# Binder swaps against a MoaF-like domain-containing protein

The target was a MoaF-like domain-containing protein from the Terrabacteria group.

Target sequence: MTVFEKVRGKRVDVDYESGDHYVSDYLSESELRWNALSVVGEGEPSSEVDPYDAVALGEDVYMVNWIEEAGVVASQVADFGNSRVTTFLTWPEEGAHGGRGKMVLEGRLTLVG

Starting minibinder: SLAEIRAIEARIAGYQAELVVLFAEEADLIAQGPEDPDIREALDATIRKIQQVQYNLFYAQERLAKQ

Predicted structure:
Amino acid sequence: MTVFEKVRGKRVDVDYESGDHYVSDYLSESELRWNALSVVGEGEPSSEVDPYDAVALGEDVYMVNWIEEAGVVASQVADFGNSRVTTFLTWPEEGAHGGRGKMVLEGRLTLVG
Amino acid sequence: SLAEIRAIEARIAGYQAELVVLFAEEADLIAQGPEDPDIREALDATIRKIQQVQYNLFYAQERLAKQ
């Protein structure tokens, strides 16, 4: 079962402990749209359609990876069984180890709609 | 507009100044001994703040580059 089939036209609400809040629409087996429900920073897009790759890690658990237009890479573990999400983000960062800034966001994940 | 460019430049400078302070705080917490649970908690919070400011700085720089 692919992640697209798992969500079956519902929206994925992602509520991070940081206060960042998103809802994602899986448009197909290959594209998703994420939409910010919280305030975004200067120059940060509030929504974008990106190609994604996904792999099942276990029952109801998927790794979903995409690269944003600005070069932010997202690697997300979506655990639908436990309603948990962990997302690794990386972006170009002069002076950082490997030339990349990084952070991990953790939160709750629910199917809505 | 030139006003928009100046506003973005001011925001970038603000983020850069904030990072200087946060990096100094991080170094001080490491020197205090992060094996102490209270120091560990403060250090983790500082690291998360650094990462968030770096992320915001990245997008501000991207917007400036598109002007």

All structures and binding outcomes here were computed, and none was measured.

## E62Y and R63L

Binder Glu62 grazed target Ala70, while Arg63 formed a salt bridge with target Glu42 and lay against Gly43. With these swaps, predicted affinity fell. The binder sat differently, and neither new residue held a contact. Losing the charge pair probably contributed. The starting sequence remained the working design.

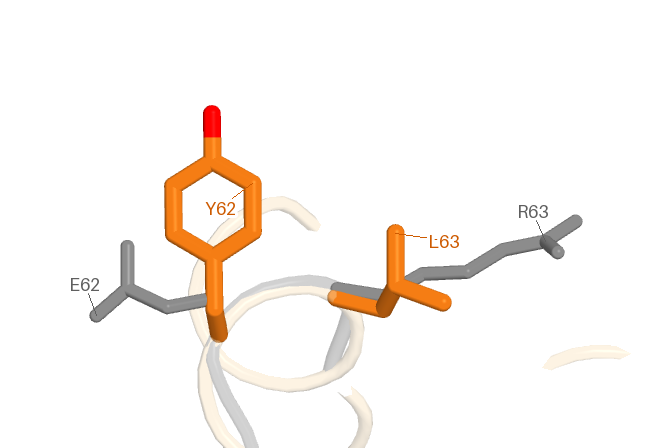
R63L and E62Y, with the old binder laid onto the new pose: old side chains are gray, new ones orange, and target residues, blue elsewhere, are too distant to draw. Each close-up shows one of several predicted models, with close polar atoms joined by dashes; the text goes by what most predictions agree on, which may be fewer bonds.

## Y15Q and Y59A

Binder Tyr15 had no stable contact, but Tyr59 hydrogen-bonded to target Glu68 and rested on Gly43, Glu44, Pro45, Ala70 and Val72. This mutant ended up a far weaker predicted binder, with no reliable placement. Alanine probably left much of the ring's space empty.

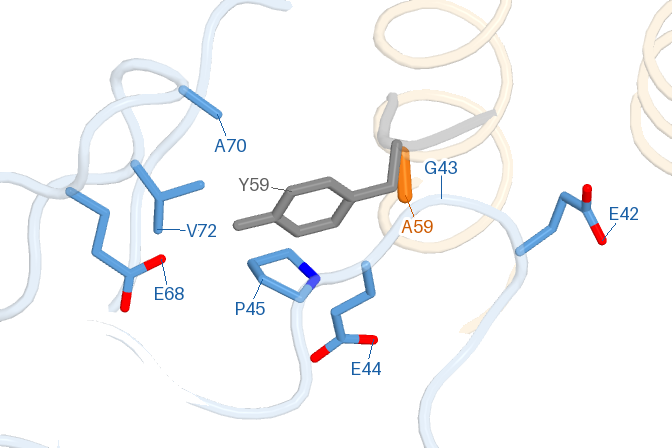
Y59A laid onto the earlier pose, near target Glu44, Pro45, Glu68, Ala70 and Val72.

## Y55H and R63P

Binder Tyr55 hydrogen-bonded to target Glu44 and packed against Val72, Trp91 and Met103; Arg63 paired with target Glu42. The takeaway was that modelled binding deteriorated sharply, and no dependable pose emerged. Histidine may have covered the hydrophobic patch poorly, while proline removed a charge and could have distorted helix 2.

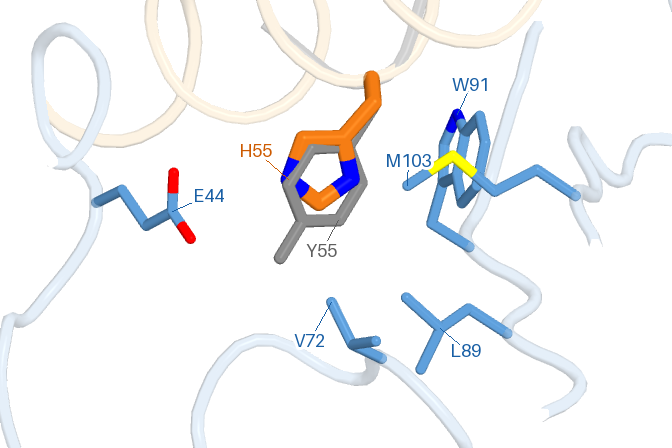
Y55H laid onto the earlier pose, near target Glu44, Val72, Trp91 and Met103.

## F58L, A60V and E62L

Binder Phe58 lay against target Ala70, Val72, Trp91 and Pro92. Ala60 shared a backbone hydrogen bond with target Glu42, and Glu62 brushed target Ala70. Carrying these swaps, the binder was expected to attach far less firmly. Its position was uncertain, plausibly because the aromatic ring was gone, though no swap was isolated.

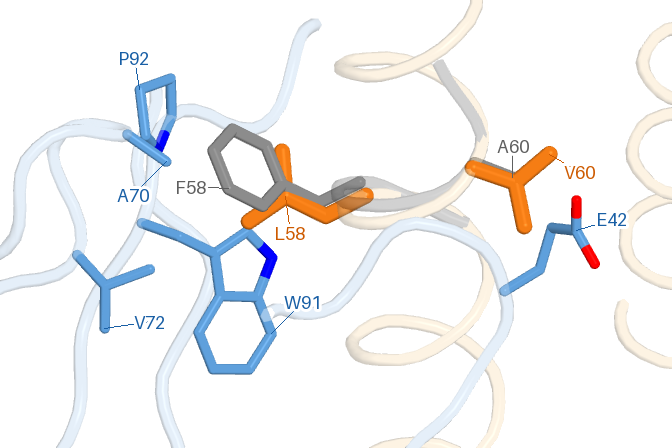
F58L and A60V laid onto the earlier pose, near target Glu42, Ala70, Val72, Trp91 and Pro92.

## Q54N and Y59L

Binder Gln54 rested on target Glu93, and Tyr59 made its broad contact, including the bond to target Glu68. With both swaps, predicted affinity rose, and this became the working design.

Asn54 still met Glu93, while Leu59 only grazed target Val39. The pose shifted: binder Arg11 gained a salt bridge with target Glu42, and binder Gln52 bonded to target Asp20 and packed against Met103. Binder Tyr55 left target Glu44, and Ala60 lost its backbone bond. The benefit seemed to come from this repositioning more than from leucine's own contacts.

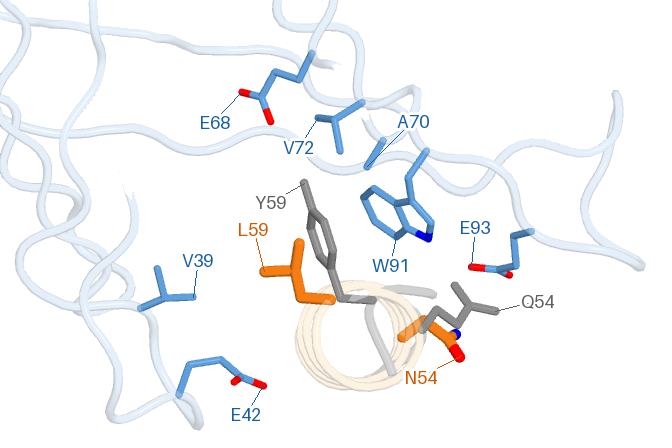
Y59L and Q54N near target Val39, Glu68, Ala70, Val72 and Glu93.

## R11Q, N54A and Y55K

Binder Arg11 paired with target Glu42, Asn54 met target Glu93, and Tyr55 covered target Leu89, Trp91 and Met103. The swaps produced a much weaker predicted binder that could not be placed reliably. Putting charged lysine on a hydrophobic patch was a likely cause.

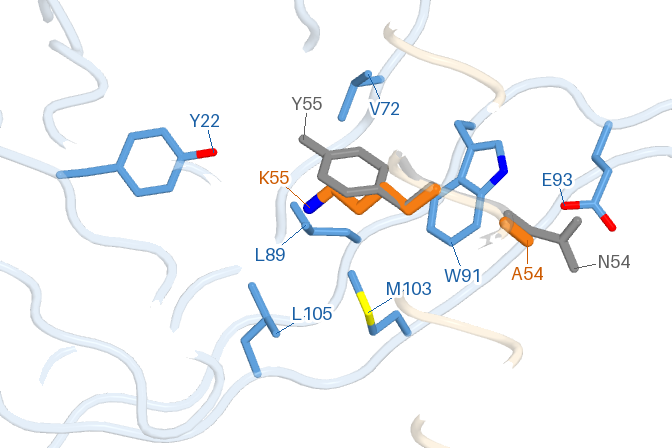
Y55K and N54A laid onto the earlier pose, near target Leu89, Trp91, Glu93 and Met103.

## Y15R and F58D

Binder Tyr15 skimmed target Val40 and Glu42, while Phe58 covered target Ala70, Val72, Trp91 and Pro92. Here computed binding deteriorated greatly, leaving no trustworthy pose. Short, charged aspartate was probably a poor replacement for a ring on that nonpolar surface.

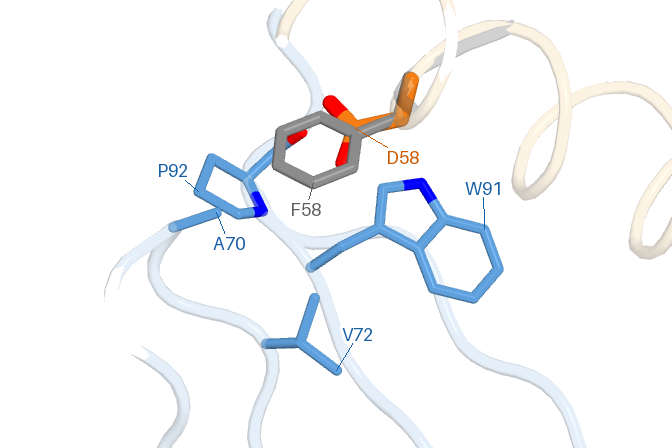
F58D laid onto the earlier pose, near target Ala70, Val72, Trp91 and Pro92.

## R11Q, Q52R and F58Y

Binder Arg11 paired with target Glu42, Gln52 contacted target Asp20 and Met103, and Phe58 occupied its nonpolar patch. Carrying these swaps, the binder was predicted to attach more firmly, and all three were kept.

Arg52 formed a salt bridge with Asp20 and stayed against Met103. Tyr58 still covered target Val72, Trp91 and Pro92, and added a hydrogen bond to the Ala70 backbone. Gln11 only brushed Glu42. As the pose shifted, binder Tyr55 traded target Leu89 for Val72, Leu59 reached target Glu44, Arg63 bonded to the backbone of target Glu42, and Glu62 eased off target Ala70. Together, the new contacts apparently outweighed the lost salt bridge.

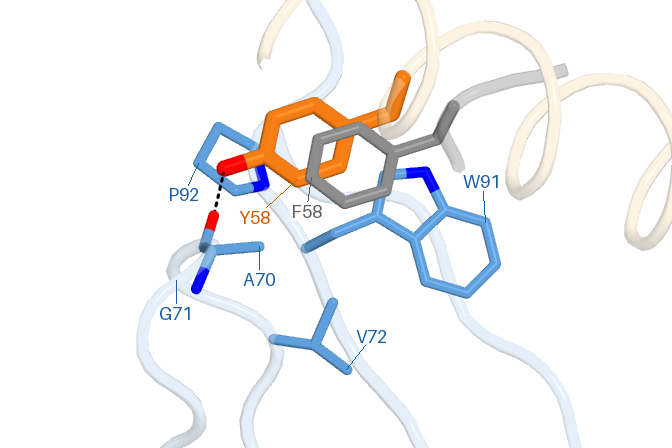
F58Y near target Ala70, Gly71, Val72, Trp91 and Pro92.

## E9Q, V21P and D36T

Binder Glu9 and Val21 in helix 1, and Asp36 in the loop, had no lasting target contact. With these swaps, predicted affinity fell steeply, and the pose became uncertain. The contacts did not explain this.

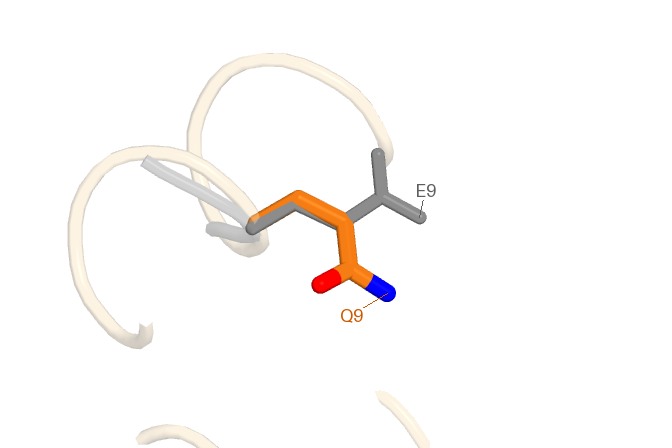
E9Q laid onto the earlier pose, with no target residue close enough to draw.

## E9Q and I39V

Neither binder Glu9 nor Ile39, in helix 2, consistently touched the target. This mutant ended up far weaker in the prediction and lacked a reliable placement. An indirect effect on the binder's fold was possible.

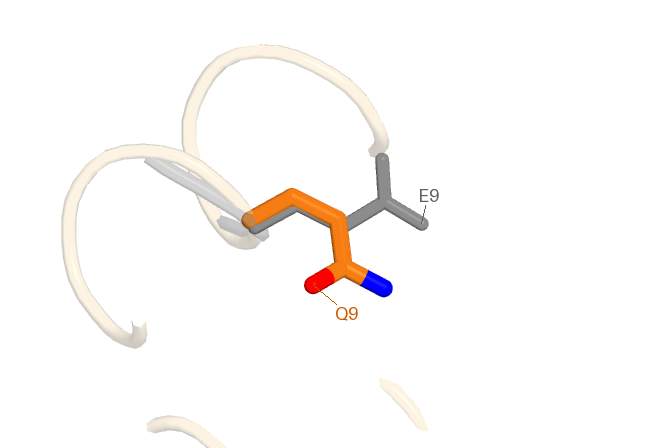
E9Q laid onto the earlier pose, with no target residue in range.

## I5R and V21P

Binder Ile5 and Val21 sat in helix 1 without stable target contacts. The upshot was much poorer modelled binding. The binder adopted a different pose, and neither new residue engaged the target, so the cause remained unclear.

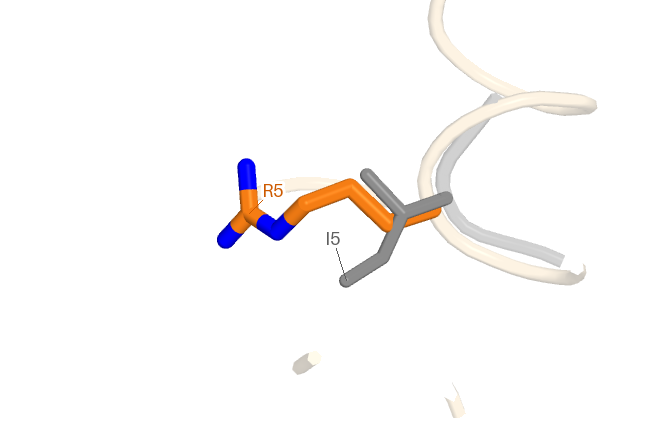
I5R with the old binder laid onto the new pose and no target residue nearby.

## V21P and E62V

Binder Val21 lay outside the interface, and Glu62 only grazed target Ala70. Carrying this pair, the binder was expected to hold more firmly, and it became the working design.

Val62 packed against Ala70, while Pro21 made no lasting contact. A nonpolar side chain plausibly suited alanine's methyl group better than glutamate had, although E62V was never tried alone. Pro21 was tolerated here, so helix breaking alone seemed insufficient to explain the earlier V21P mutants.

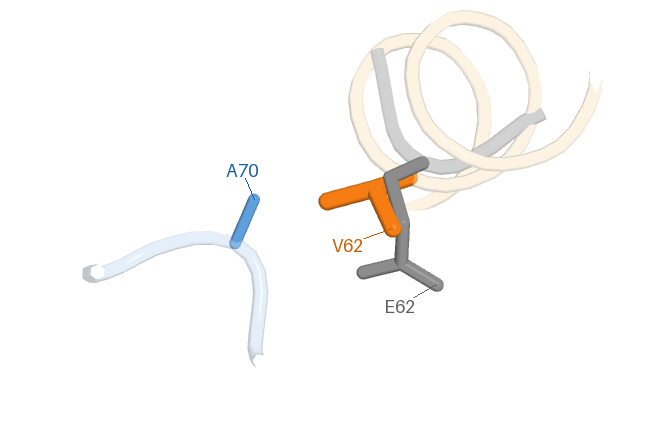
E62V beside target Ala70.

## E9Q and R48E

Binder Glu9 and helix 2 residue Arg48 had no regular target partners. With both swapped, computed affinity dropped sharply, and no dependable pose was found. Reversing a charge might have disturbed the binder itself or repelled the acidic target, but the contacts offered no answer.

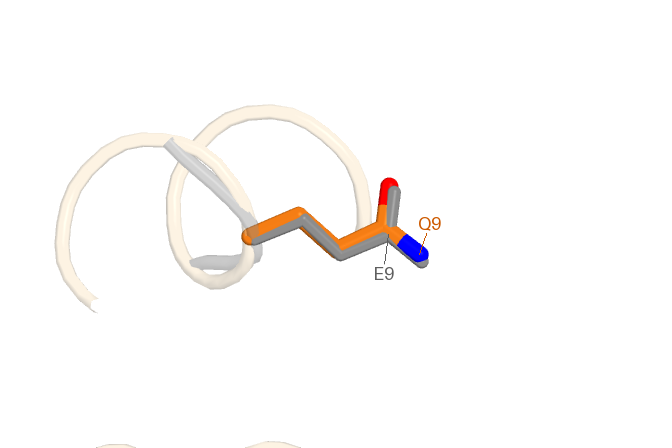
E9Q laid onto the earlier pose, with no target residue near enough to show.

## R52H and A60H

Binder Arg52 paired with target Asp20 and lay against Met103; Ala60 skimmed target Glu44. The swaps left a much weaker predicted binder. His52 kept Met103 but made only a hydrogen bond to Asp20, and His60 held no contact. Binder Arg63 also lost a salt bridge it had by then formed with target Glu44. Losing both charge pairs probably explained the decline.

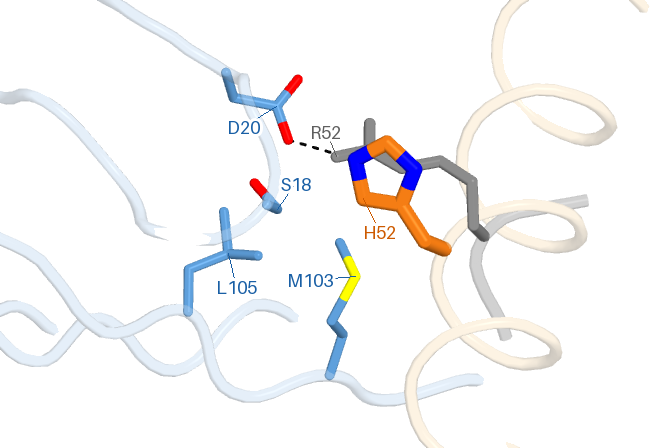
R52H near target Ser18, Asp20, Met103 and Leu105.

## Q11A and R48E

In the working design, Gln11 hydrogen-bonded to the backbone of target Glu42, while Arg48 had no stable contact. Predicted binding deteriorated severely, and the placement was unreliable. Alanine could not supply a side-chain hydrogen bond, though R48E, shared with an earlier weak mutant, may also have mattered.

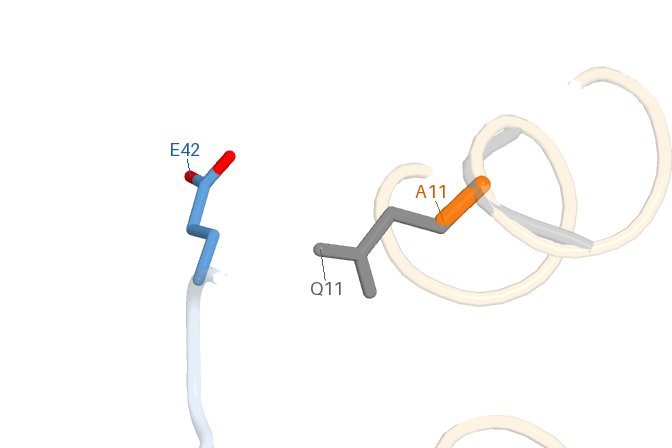
Q11A laid onto the earlier pose, beside target Glu42.

## A3E, F23N and A42E

Binder Ala3 and Phe23 in helix 1, and Ala42 in helix 2, lay outside the interface. Carrying these swaps, the binder was predicted to attach about as firmly as before. The new residues also stayed off the target, which probably explained the tolerance. They were not carried forward.

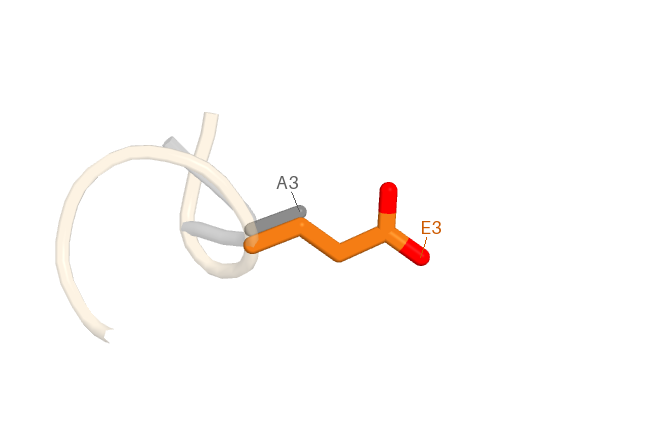
A3E, with no target residue close enough to draw.

## R52Q, N54Q and Y58F

Binder Arg52 paired with target Asp20, Asn54 met target Glu93, and Tyr58 bonded to target Ala70 while covering the nonpolar patch. With the starting residues restored, predicted affinity fell greatly. In a different pose, Gln52 lost contact, Gln54 bonded to target Asn35 and Ser47, and Phe58 merely brushed target Glu44. The salt bridge and tyrosine hydroxyl had probably helped hold the binder in place.

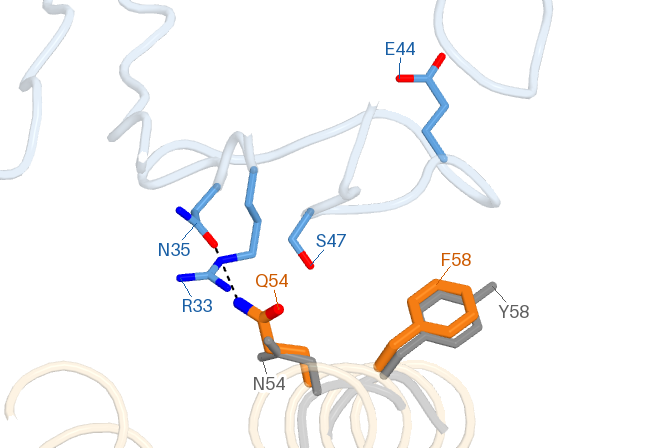
Y58F and N54Q with the old binder laid onto the new pose, near target Arg33, Asn35, Glu44 and Ser47.

## Final design and what the target favored

The best design was the V21P and E62V mutant, which also carried R11Q, Q52R, Q54N, F58Y and Y59L. It was predicted to bind far better than the start, with a confidently modelled interface.

Final sequence: SLAEIRAIEAQIAGYQAELVPLFAEEADLIAQGPEDPDIREALDATIRKIQRVNYNLYLAQVRLAKQ

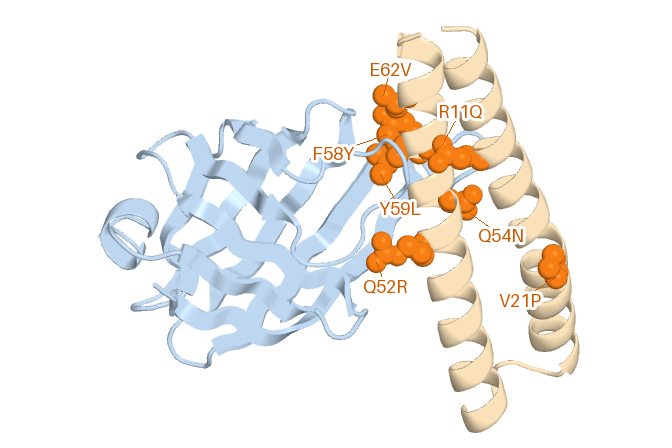
The whole final complex, with the target pale blue, the binder pale orange and side chains that differ from the start as orange spheres.

The predictions favored an interface carried by binder helix 2, with aromatic Tyr55 on target Val72, Trp91 and Met103, and Tyr58 covering target Val72, Trp91 and Pro92 while bonding to the Ala70 backbone. On either side, positively charged Arg52 and Arg63 paired with target Asp20 and Glu44. Binder Gln51, Asn54, Leu59 and Val62 added packing against target Met103, Glu93, Glu44 and Ala70, respectively, and polar Gln11 reached the backbone of target Glu42 from helix 1.

The predictions disfavored mutants with smaller or charged residues at binder positions 55 and 58, alanine at 59, or replacements for Arg52 or Arg63. Mutants containing E9Q or R48E also fared badly, although neither position held a target contact. Because swaps always came in groups, these preferences for single positions remained inferences.